# Study guide: a nanobody against a STAS domain

A phenylalanine set among prolines in a surface loop is the most distinctive feature of this site. It belongs to a STAS domain-containing protein from Actinomycetota, and the binder is a nanobody. Both the structures and the outcomes below are computed, not measured: the effects on binding are plausible, but they remain predictions. Residues are numbered sequentially along each chain shown.

Target sequence: MNVIESAIGGVPLVVVEGDLDYSSKQEARDAVGEIFQGPFPPTSLLFDLTDCTFLDSGGLGVLLYALAQLPDHGWLGIIGASAGTNRVLTYTGFLDHERVRFFSSRSDAAATLAREKKLLQTRDRERMK

Starting nanobody: QVQLQESGGGLVQAGGSLTLSCAVSGLTGSPNTTGWFRQAPGKEREFVAAIRSSDGRTYYTDSVKGRFTISRDNAKNTVFLQMNSLKPEDTAVYYCAAKQSILDTSTNRLYDIIYWGQGTQVTVSS

Here is the predicted structure of the unmutated complex.
Amino acid sequence: MNVIESAIGGVPLVVVEGDLDYSSKQEARDAVGEIFQGPFPPTSLLFDLTDCTFLDSGGLGVLLYALAQLPDHGWLGIIGASAGTNRVLTYTGFLDHERVRFFSSRSDAAATLAREKKLLQTRDRERMK
Amino acid sequence: QVQLQESGGGLVQAGGSLTLSCAVSGLTGSPNTTGWFRQAPGKEREFVAAIRSSDGRTYYTDSVKGRFTISRDNAKNTVFLQMNSLKPEDTAVYYCAAKQSILDTSTNRLYDIIYWGQGTQVTVSS
């Protein structure tokens, strides 16, 4: 299992390659912890599970830990996932959480977040008039 | 309309000092965190120092601890970076950055907006 850190649209991104399970969860959890310990803790976080090959309850615990680190109205985004991983997320109800968002791809996430931030900044300018 | 205006960069000999300043204007409310990043040619932009508005807590990358001090003038919404004992490896363009978290009431979601200054060159000669 490989954990690679990056960002999309200013939102930190954790990329999971391989299994996210009891044996690999600590590396992923440590990556999440480091993101929130810095000077600029985020209000949202993305996980790219496109290349995640297996997800069990230990791996789900990492996603729940990430969600718990986020402030009120903060959100966790899930990008992609195999059919097997999606079944786990669906069966457990994780994707139904009101602070969890799903994106079909990294490009979908990037386009969506860019549009949302542009709209938010436009509304902010109108309030200042 | 948000503007971050850096000043104070320049050329200085190794062992010298410079003070950078960053004035933030046009922002509704205070930023959550304001800080400094730097980028040397051919390198990625890296974190240098930050100060958190809520409690004044400061953060520094290891290579500048003990040499650089970040501070804030709350009355003027201005942040300063005092750089002492400068080394040639501190040569870079220094960027001010401010992060503000905004609640979009139409979606009930928080969004982080990061504002960047234009950068000011710091060159440390041997």
């Amino acid at each position: 299992m490989n954990v690679i850190e990056s960002a999309i649209g200013g939102v930190p991104l954790v990329v999971v390659e391989g299994d996210l399970d009891y044996s690999s969860k600590q590396e992923a959890r440590d990556a999440v912890g480091e993101i929130f310990q810095g000077p600029f803790p985020p209000t949202s976080l993305l996980f790219d599970l496109t290349d995640c090959t297996f997800l069990d309850s230990g791996g789900l615990g990492v996603l729940l830990y990430a969600l718990a680190q986020l402030p009120d109205h903060g959100w966790l985004g899930i990008i992609g996932a195999s059919a097997g991983t999606n079944r786990v997320l669906t069966y457990t109800g994780f994707l139904d959480h009101e602070r969890v968002r799903f994106f079909s791809s990294r490009s979908d996430a990037a386009a969506t977040l860019a549009r949302e931030k542009k709209l938010l900044q436009t509304r902010d300018r109108e309030r200042m008039k | 309309q948000v503007q971050l205006q850096e000043s104070g960069g320049g050329l200085v000999q190794a062992g010298g000092s410079l003070t950078l300043s960053c004035a933030v204007s046009g922002l509704t409310g205070s930023p959550n965190t304001t800080g400094w990043f730097r980028q040397a040619p051919g390198k990625e932009r890296e974190f240098v120092a930050a100060i958190r508005s809520s409690d004044g807590r400061t953060y520094y990358t290891d290579s500048v601890k003990g040499r650089f001090t970040i501070s804030r003038d709350n009355a003027k919404n201005t942040v300063f970076l005092q750089m002492n004992s400068l080394k040639p490896e501190d040569t870079a363009v220094y960027y001010c950055a401010a992060k503000q978290s905004i609640l979009d009431t139409s979606t009930n979601r928080l969004y982080d907006i990061i504002y960047w200054g234009q950068g000011t060159q710091v060159t440390v000669s041997s």

The phenylalanine is the target's Phe40. In the starting model, the binder's Thr33, Phe37, Phe47, Ala50 and Lys99 all pack against it. The long CDR3 loop then runs along the target's Thr43, the strand residues Trp75 and Arg101, and the helix that carries Glu116, Lys117, Leu119 and Leu120. Each candidate below changes the best design so far, which at first is the starting nanobody.

1. What happens when two CDR3 aspartates become small, uncharged residues, in the candidate p.Asp104Thr + p.Asp112Ser? Asp104 packs on the target's Leu120 and forms a salt bridge with Arg123. Asp112 hydrogen-bonds to Thr43 through its side chain, and its backbone hydrogen-bonds to Lys117. The candidate is predicted to bind far worse, so the starting design stays in place. The model finds no reliable placement for it, so no new contacts can be read. Serine is shorter than aspartate and has no charge, which may weaken the hold on Thr43, but the two mutations cannot be separated here.

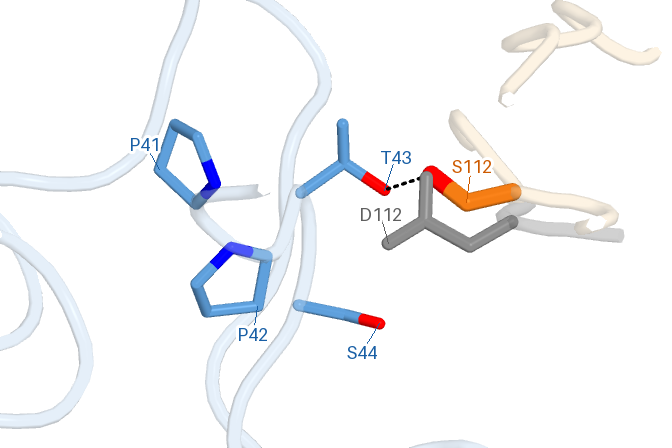
Close-up of p.Asp112Ser near the target's Pro41, Pro42, Thr43 and Ser44, with the old side chain gray, the new one orange and target residues blue. The close-ups each come from a single predicted structure, whose polar contacts are dashed; only those that persist from model to model count as bonds in the text.

2. What does proline do at the same CDR3 position, in the candidate p.Asp112Pro? The residue it replaces is still the aspartate bound to Thr43 and, through its backbone, to Lys117. This single mutation is predicted to diminish binding strongly, and the best design so far is unchanged. Again the complex has no trustworthy modelled position. Proline's side chain is nonpolar, so it probably cannot replace aspartate's hydrogen bonds to Thr43.

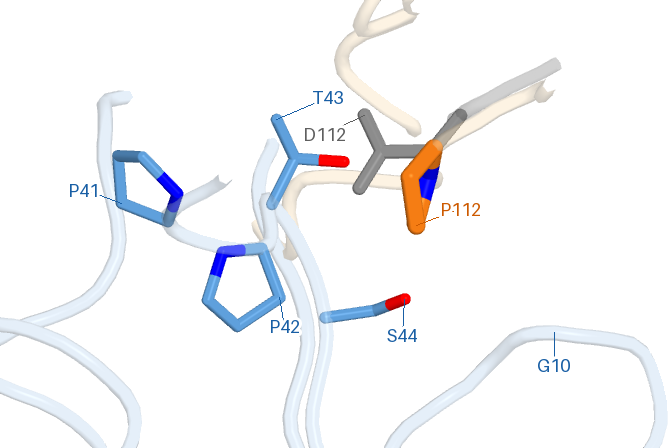
Close-up of p.Asp112Pro, laid onto the earlier design's pose, near the target's Pro41, Pro42 and Thr43.

3. Can a larger aromatic residue take the place of a CDR3 leucine, in the candidate p.Leu110Tyr? Leu110 packs on the target's Thr43, Pro71 and His73, while its backbone hydrogen-bonds to His73 and Trp75. Predicted affinity is about the same, and the mutation is not carried forward. Tyr110 keeps all of these contacts and adds packing on Asp72, and the binder's Asn108 now packs on His73. The site seems to have room for the larger ring without rewarding it.

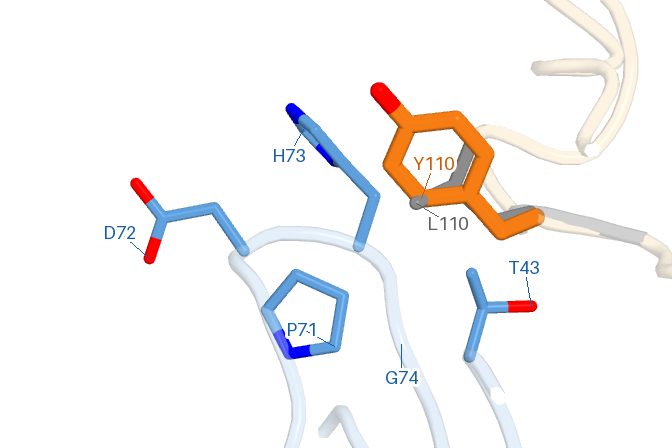
Close-up of p.Leu110Tyr near the target's Thr43, Pro71, Asp72 and His73.

4. What if the CDR3 aspartate facing the helix becomes greasy, in the candidate p.Asp104Leu? Asp104 packs on Leu120 and pairs with the positively charged Arg123. The mutation is predicted to boost binding, and this candidate becomes the best design so far. Leu104 packs on both Leu119 and Leu120, while the salt bridge goes. Elsewhere, Asp112 loses its backbone hydrogen bond to Lys117, and Ile113 no longer packs on that residue. A nonpolar side chain probably suits the two target leucines better than a charged one.

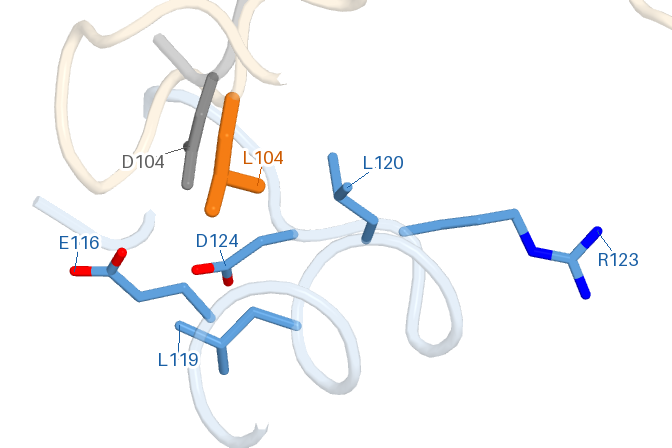
Close-up of p.Asp104Leu near the target's Glu116, Leu119, Leu120 and Arg123.

5. How much depends on a CDR2 tyrosine, tested in the candidate p.Tyr59Asn? Tyr59 packs on Gly38 and Pro39, next to the target's Phe40. Binding is predicted to be essentially unchanged, so Tyr59 stays. Asn59 makes only slight contact with Gln37, and the binder's Lys99 loses a hydrogen bond to the backbone of Phe40. Since these losses cost little in the prediction, the tyrosine's packing probably contributes only modestly.

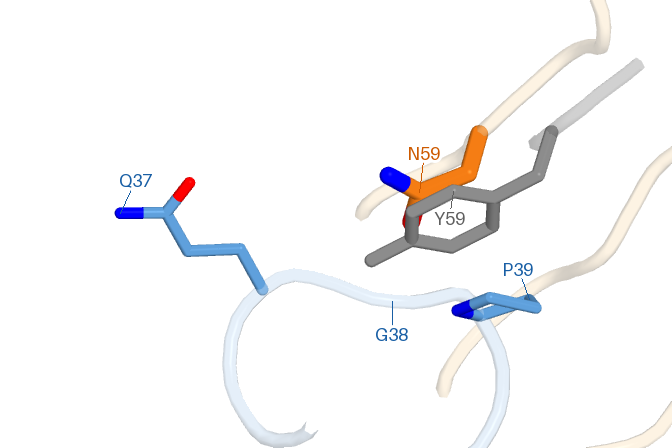
Close-up of p.Tyr59Asn near the target's Gln37, Gly38 and Pro39.

6. What happens when the same CDR2 position becomes methionine while a CDR3 isoleucine becomes aromatic, in the candidate p.Tyr59Met + p.Ile114Phe? Tyr59 packs on Gly38 and Pro39; Ile114 has no steady contact with the target. The pair is predicted to bind better, and both mutations are carried forward. Met59 keeps the tyrosine's packing, and Phe114 now packs on Phe40. The binder's Arg109 also gains a salt bridge with Glu116, though Lys99 loses its hydrogen bond to Phe40's backbone. The new aromatic contact may help, but the gain belongs to the pair.

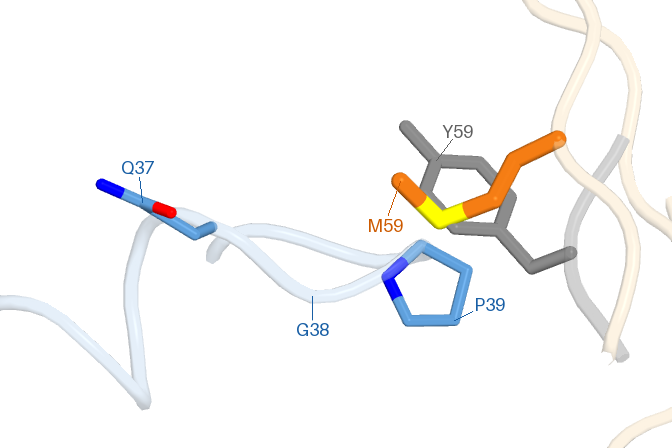
Close-up of p.Tyr59Met near the target's Gln37, Gly38 and Pro39.

7. Does CDR3 accept a new positive charge together with a proline, in the candidate p.Ser101Lys + p.Leu104Pro? Ser101 only grazes Thr43, whereas Leu104 packs on Leu119, Leu120 and Asp124. Predicted affinity is far lower, and the best design so far stands. Lys101 packs on Thr43, but Pro104 reaches only Leu120. Ser106 gains a hydrogen bond to Arg123, while Asn108's backbone bond to His73 and Arg109's salt bridge with Glu116 disappear. Proline's smaller nonpolar surface may be part of the problem, though the lysine could share the blame.

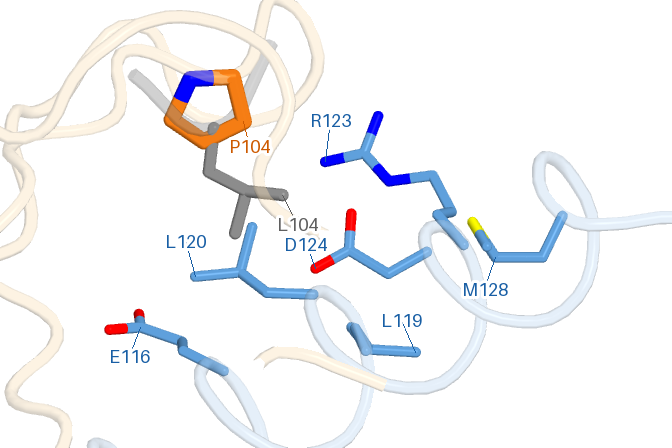
Close-up of p.Leu104Pro near the target's Glu116, Leu119, Leu120 and Asp124.

8. What follows from placing a bulky aromatic near Phe40 and shortening an asparagine, both in CDR3, in the candidate p.Lys99Trp + p.Asn108Thr? Lys99 packs on Phe40 and hydrogen-bonds to the backbone of Pro41. Asn108 hydrogen-bonds to His73 through both its backbone and its side chain. The pair is predicted to bind far worse and is dropped. The model does not settle on a dependable pose, so the fate of each contact is unknown. Tryptophan's bulk may fit poorly beside Phe40, but neither mutation can be singled out.

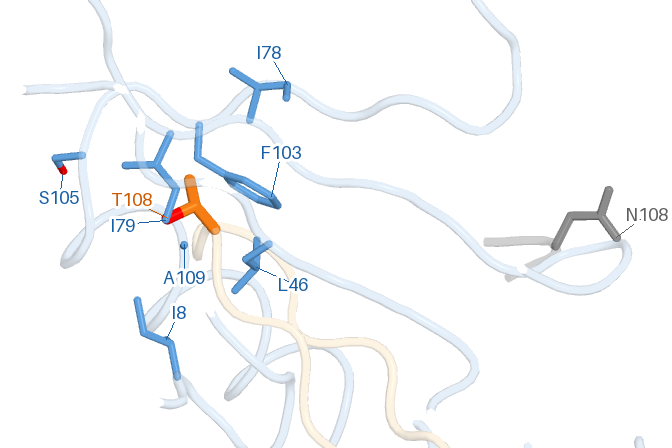
Close-up of p.Asn108Thr, laid onto the earlier design's pose, with the target's Ile8, Leu46, Phe103 and Ser105 among the residues drawn.

9. Does a polar swap matter at the edge of the interface, in the candidate p.Thr105Asn? Thr105, in CDR3, makes only marginal contact with the target's Asp124 and Arg127. Predicted binding hardly moves, and the threonine remains. Asn105 has no lasting contact with the target, which fits a position that had little to lose.

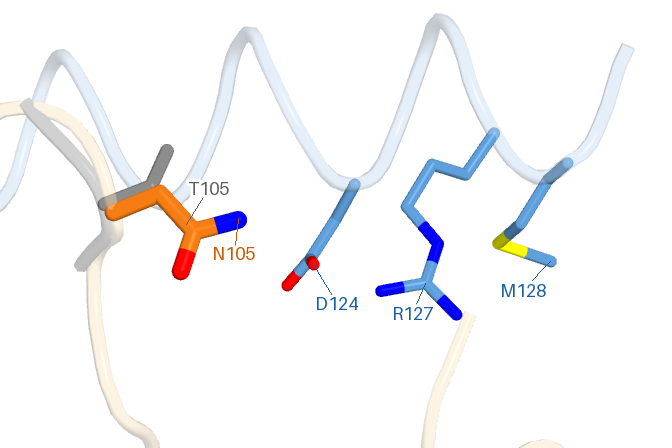
Close-up of p.Thr105Asn near the target's Asp124, Arg127 and Met128.

10. Can new polar contacts be built at that edge of CDR3, in the candidate p.Leu103Lys + p.Thr105His? Leu103 packs on His73, and Thr105 still only brushes Asp124 and Arg127. The computed result is a near tie, so neither mutation is kept. Lys103 retains His73 and adds a salt bridge and a backbone hydrogen bond with Glu126, while His105 packs on Arg125. Opposite charges explain the new salt bridge, but the contacts do not show why it brings no predicted gain.

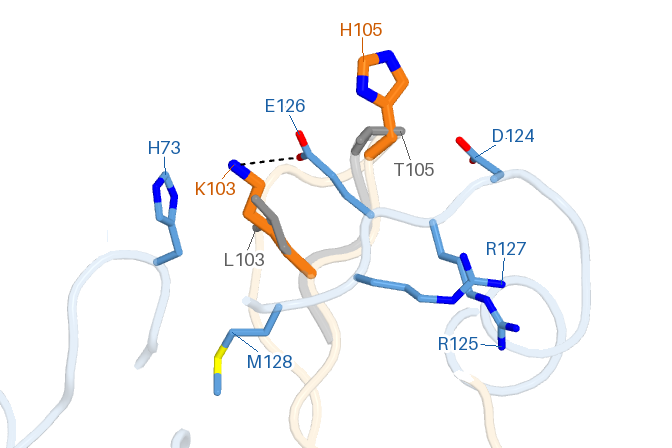
Close-up of p.Leu103Lys + p.Thr105His near the target's His73, Arg125 and Glu126.

11. What if a CDR1 leucine becomes polar while CDR3 receives a lysine, in the candidate p.Leu27Asn + p.Ser101Lys? Leu27 has no stable target contact, and Ser101 just grazes Thr43. Together they are predicted to diminish binding severely, and the best design so far holds. The whole binder shifts on the target. Asn27 lightly touches Arg127 and Met128, and Lys101 touches Thr43 and Pro71. Leu103 gains a backbone hydrogen bond to Arg123, but Asn108 loses its bonds to His73 and Arg109 its salt bridge with Glu116. The added charge at 101 may be unwelcome, though the candidate does not isolate it.

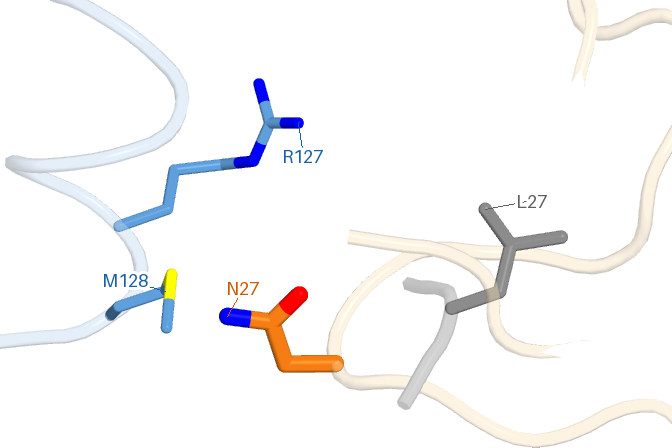
Close-up of p.Leu27Asn near the target's Arg127 and Met128, with the old binder laid onto the new pose.

12. Do conservative swaps around Phe40 go unnoticed, in the candidate p.Thr33Val + p.Lys99Arg? Thr33, in CDR1, packs on Phe40; Lys99, in CDR3, does the same and hydrogen-bonds to the backbone of Pro41. The pair is predicted to bind worse, so both original residues stay. Yet Val33 still packs on Phe40, and Arg99 keeps both of the lysine's contacts. The listed contacts do not explain the drop.

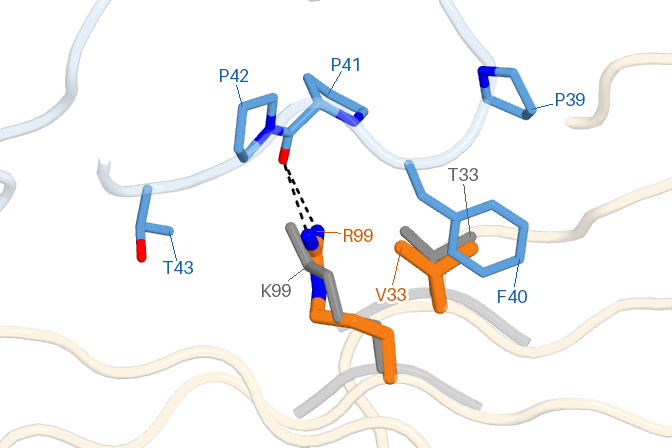
Close-up of p.Thr33Val + p.Lys99Arg near the target's Pro39, Phe40 and Pro41.

13. What remains when two long, positively charged CDR3 residues become small and nonpolar, in the candidate p.Lys99Ala + p.Arg109Val? Lys99 contacts Phe40 and Pro41. Arg109 packs on Trp75 and Arg101 and pairs with Glu116, despite the like charge of nearby Arg101. Predicted affinity is much lower, and the candidate is set aside. The modelled pose is too uncertain to read. Valine has no charge to pair with Glu116, a likely contributor, but the alanine changes at the same time.

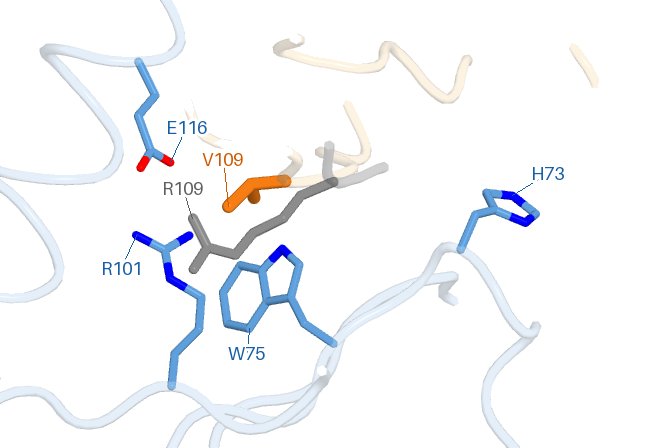
Close-up of p.Arg109Val near the target's His73, Trp75, Arg101 and Glu116.

14. And what if two CDR3 residues become glutamine, in the candidate p.Lys99Gln + p.Ile102Gln? Lys99 packs on Phe40 and hydrogen-bonds to Pro41's backbone; Ile102 packs on Leu120 and Met128. The pair is predicted to bind better and becomes the best design so far. Gln99 keeps both of the lysine's contacts, and Gln102 keeps Leu120 but leaves Met128. Asp112 now also packs on Pro42, while Leu110 gives up Pro71. Glutamine is polar enough to hold the Pro41 bond without a charge, but the gain cannot be divided between the two mutations.

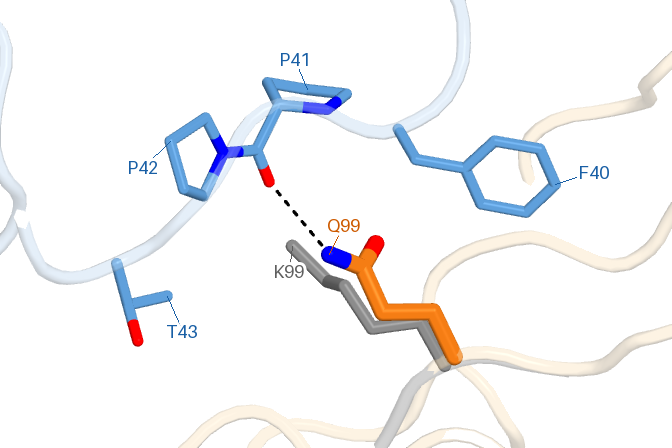
Close-up of p.Lys99Gln near the target's Phe40, Pro41, Pro42 and Thr43.

15. How exacting are two neighboring polar CDR3 residues, in the candidate p.Tyr111Phe + p.Asp112Asn? Tyr111 hydrogen-bonds to Glu116 and packs on it and Leu120. Asp112 packs on Pro42 and Thr43 and hydrogen-bonds to Thr43. The two mutations are predicted to make binding far worse, and neither is adopted. Phe111 adds packing on Trp75 but loses the bond to Glu116. Asn112 bonds to Pro41's backbone instead, keeping Thr43 through packing and a backbone bond, while Gln99 loses its bond to Pro41. Phenylalanine lacks tyrosine's hydroxyl, which probably accounts for the lost Glu116 bond, though not necessarily for the whole drop.

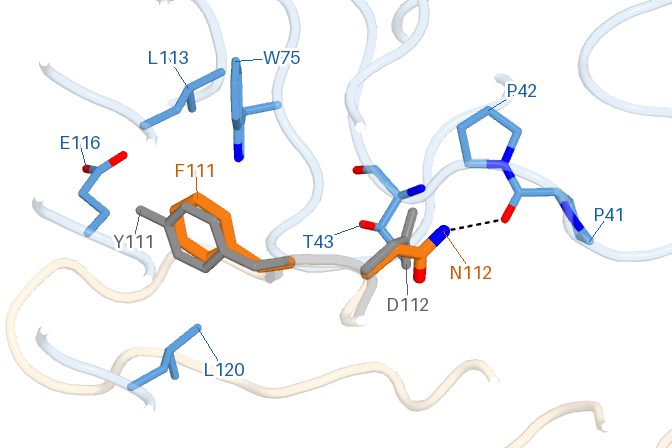
Close-up of p.Tyr111Phe + p.Asp112Asn near the target's Pro41, Thr43, Trp75 and Glu116.

16. Can the CDR3 bonds to His73 and Glu116 be replaced by other rings, in the candidate p.Asn108Phe + p.Tyr111His? Asn108 hydrogen-bonds to His73 through backbone and side chain; Tyr111 bonds to Glu116 and packs on it and Leu120. Binding is predicted to be far worse, leaving the best design so far as it was. No firm pose emerges to show new contacts. Phenylalanine's nonpolar side chain cannot renew asparagine's side-chain bond to His73, a plausible part of the loss.

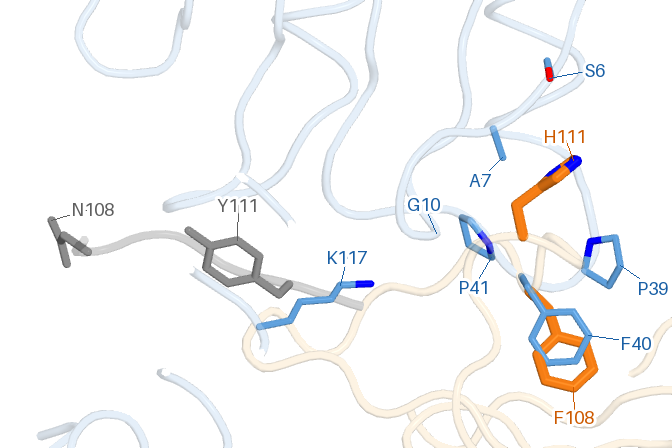
Close-up of p.Asn108Phe + p.Tyr111His, laid onto the earlier design's pose, with the target's Pro39, Phe40, Pro41 and Lys117 among the residues drawn.

The overall best is the candidate from paragraph 14, which carries p.Tyr59Met, p.Lys99Gln, p.Ile102Gln, p.Asp104Leu and p.Ile114Phe. It is predicted to bind far better than the starting nanobody, with a confidently modelled interface.

Final design: QVQLQESGGGLVQAGGSLTLSCAVSGLTGSPNTTGWFRQAPGKEREFVAAIRSSDGRTMYTDSVKGRFTISRDNAKNTVFLQMNSLKPEDTAVYYCAAQQSQLLTSTNRLYDIFYWGQGTQVTVSS

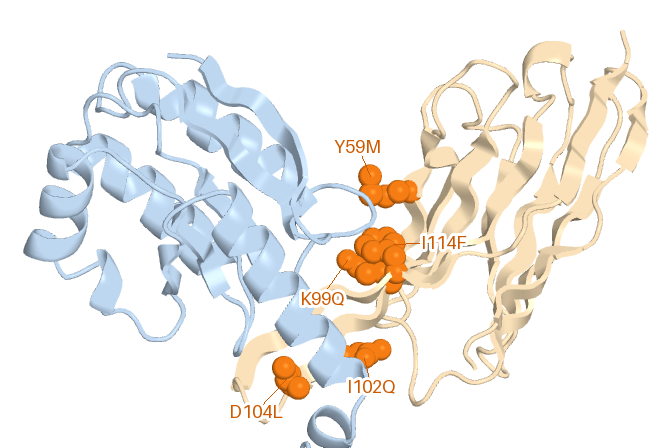
The whole final complex, with the target pale blue, the binder pale orange and the side chains that differ from the start shown as orange spheres.

What does this target want from a binder? The predictions favor a mostly nonpolar surface around Phe40, supplied by Phe37, Phe47, Ala50, Thr33 and Phe114, with Gln99 adding a polar link to Pro41. Phe114 arrived with Met59 and Gln99 with Gln102, so their separate worth is unknown. At 104, facing Leu119 and Leu120, leucine is favored over aspartate, and that result comes from a single mutation.

The rest of CDR3 appears to need specific polar side chains: Asn108 for His73, Arg109 for Glu116, Tyr111 for Glu116 and Leu120, and Asp112 for Thr43. Every replacement tried at these four positions is predicted to be far worse, although only p.Asp112Pro was tested alone. Position 110 accepts leucine or tyrosine, and 59 tolerates asparagine in place of tyrosine. Changes at 103 and 105 make little predicted difference.

The predictions advise against proline at 112 and, less certainly, at 104. Lysine at 101 is also suspect, since it appears in two much weaker candidates with different partners. At 99, tryptophan, arginine and alanine all occur in weaker pairs, so they are poor first choices, but none is condemned on its own.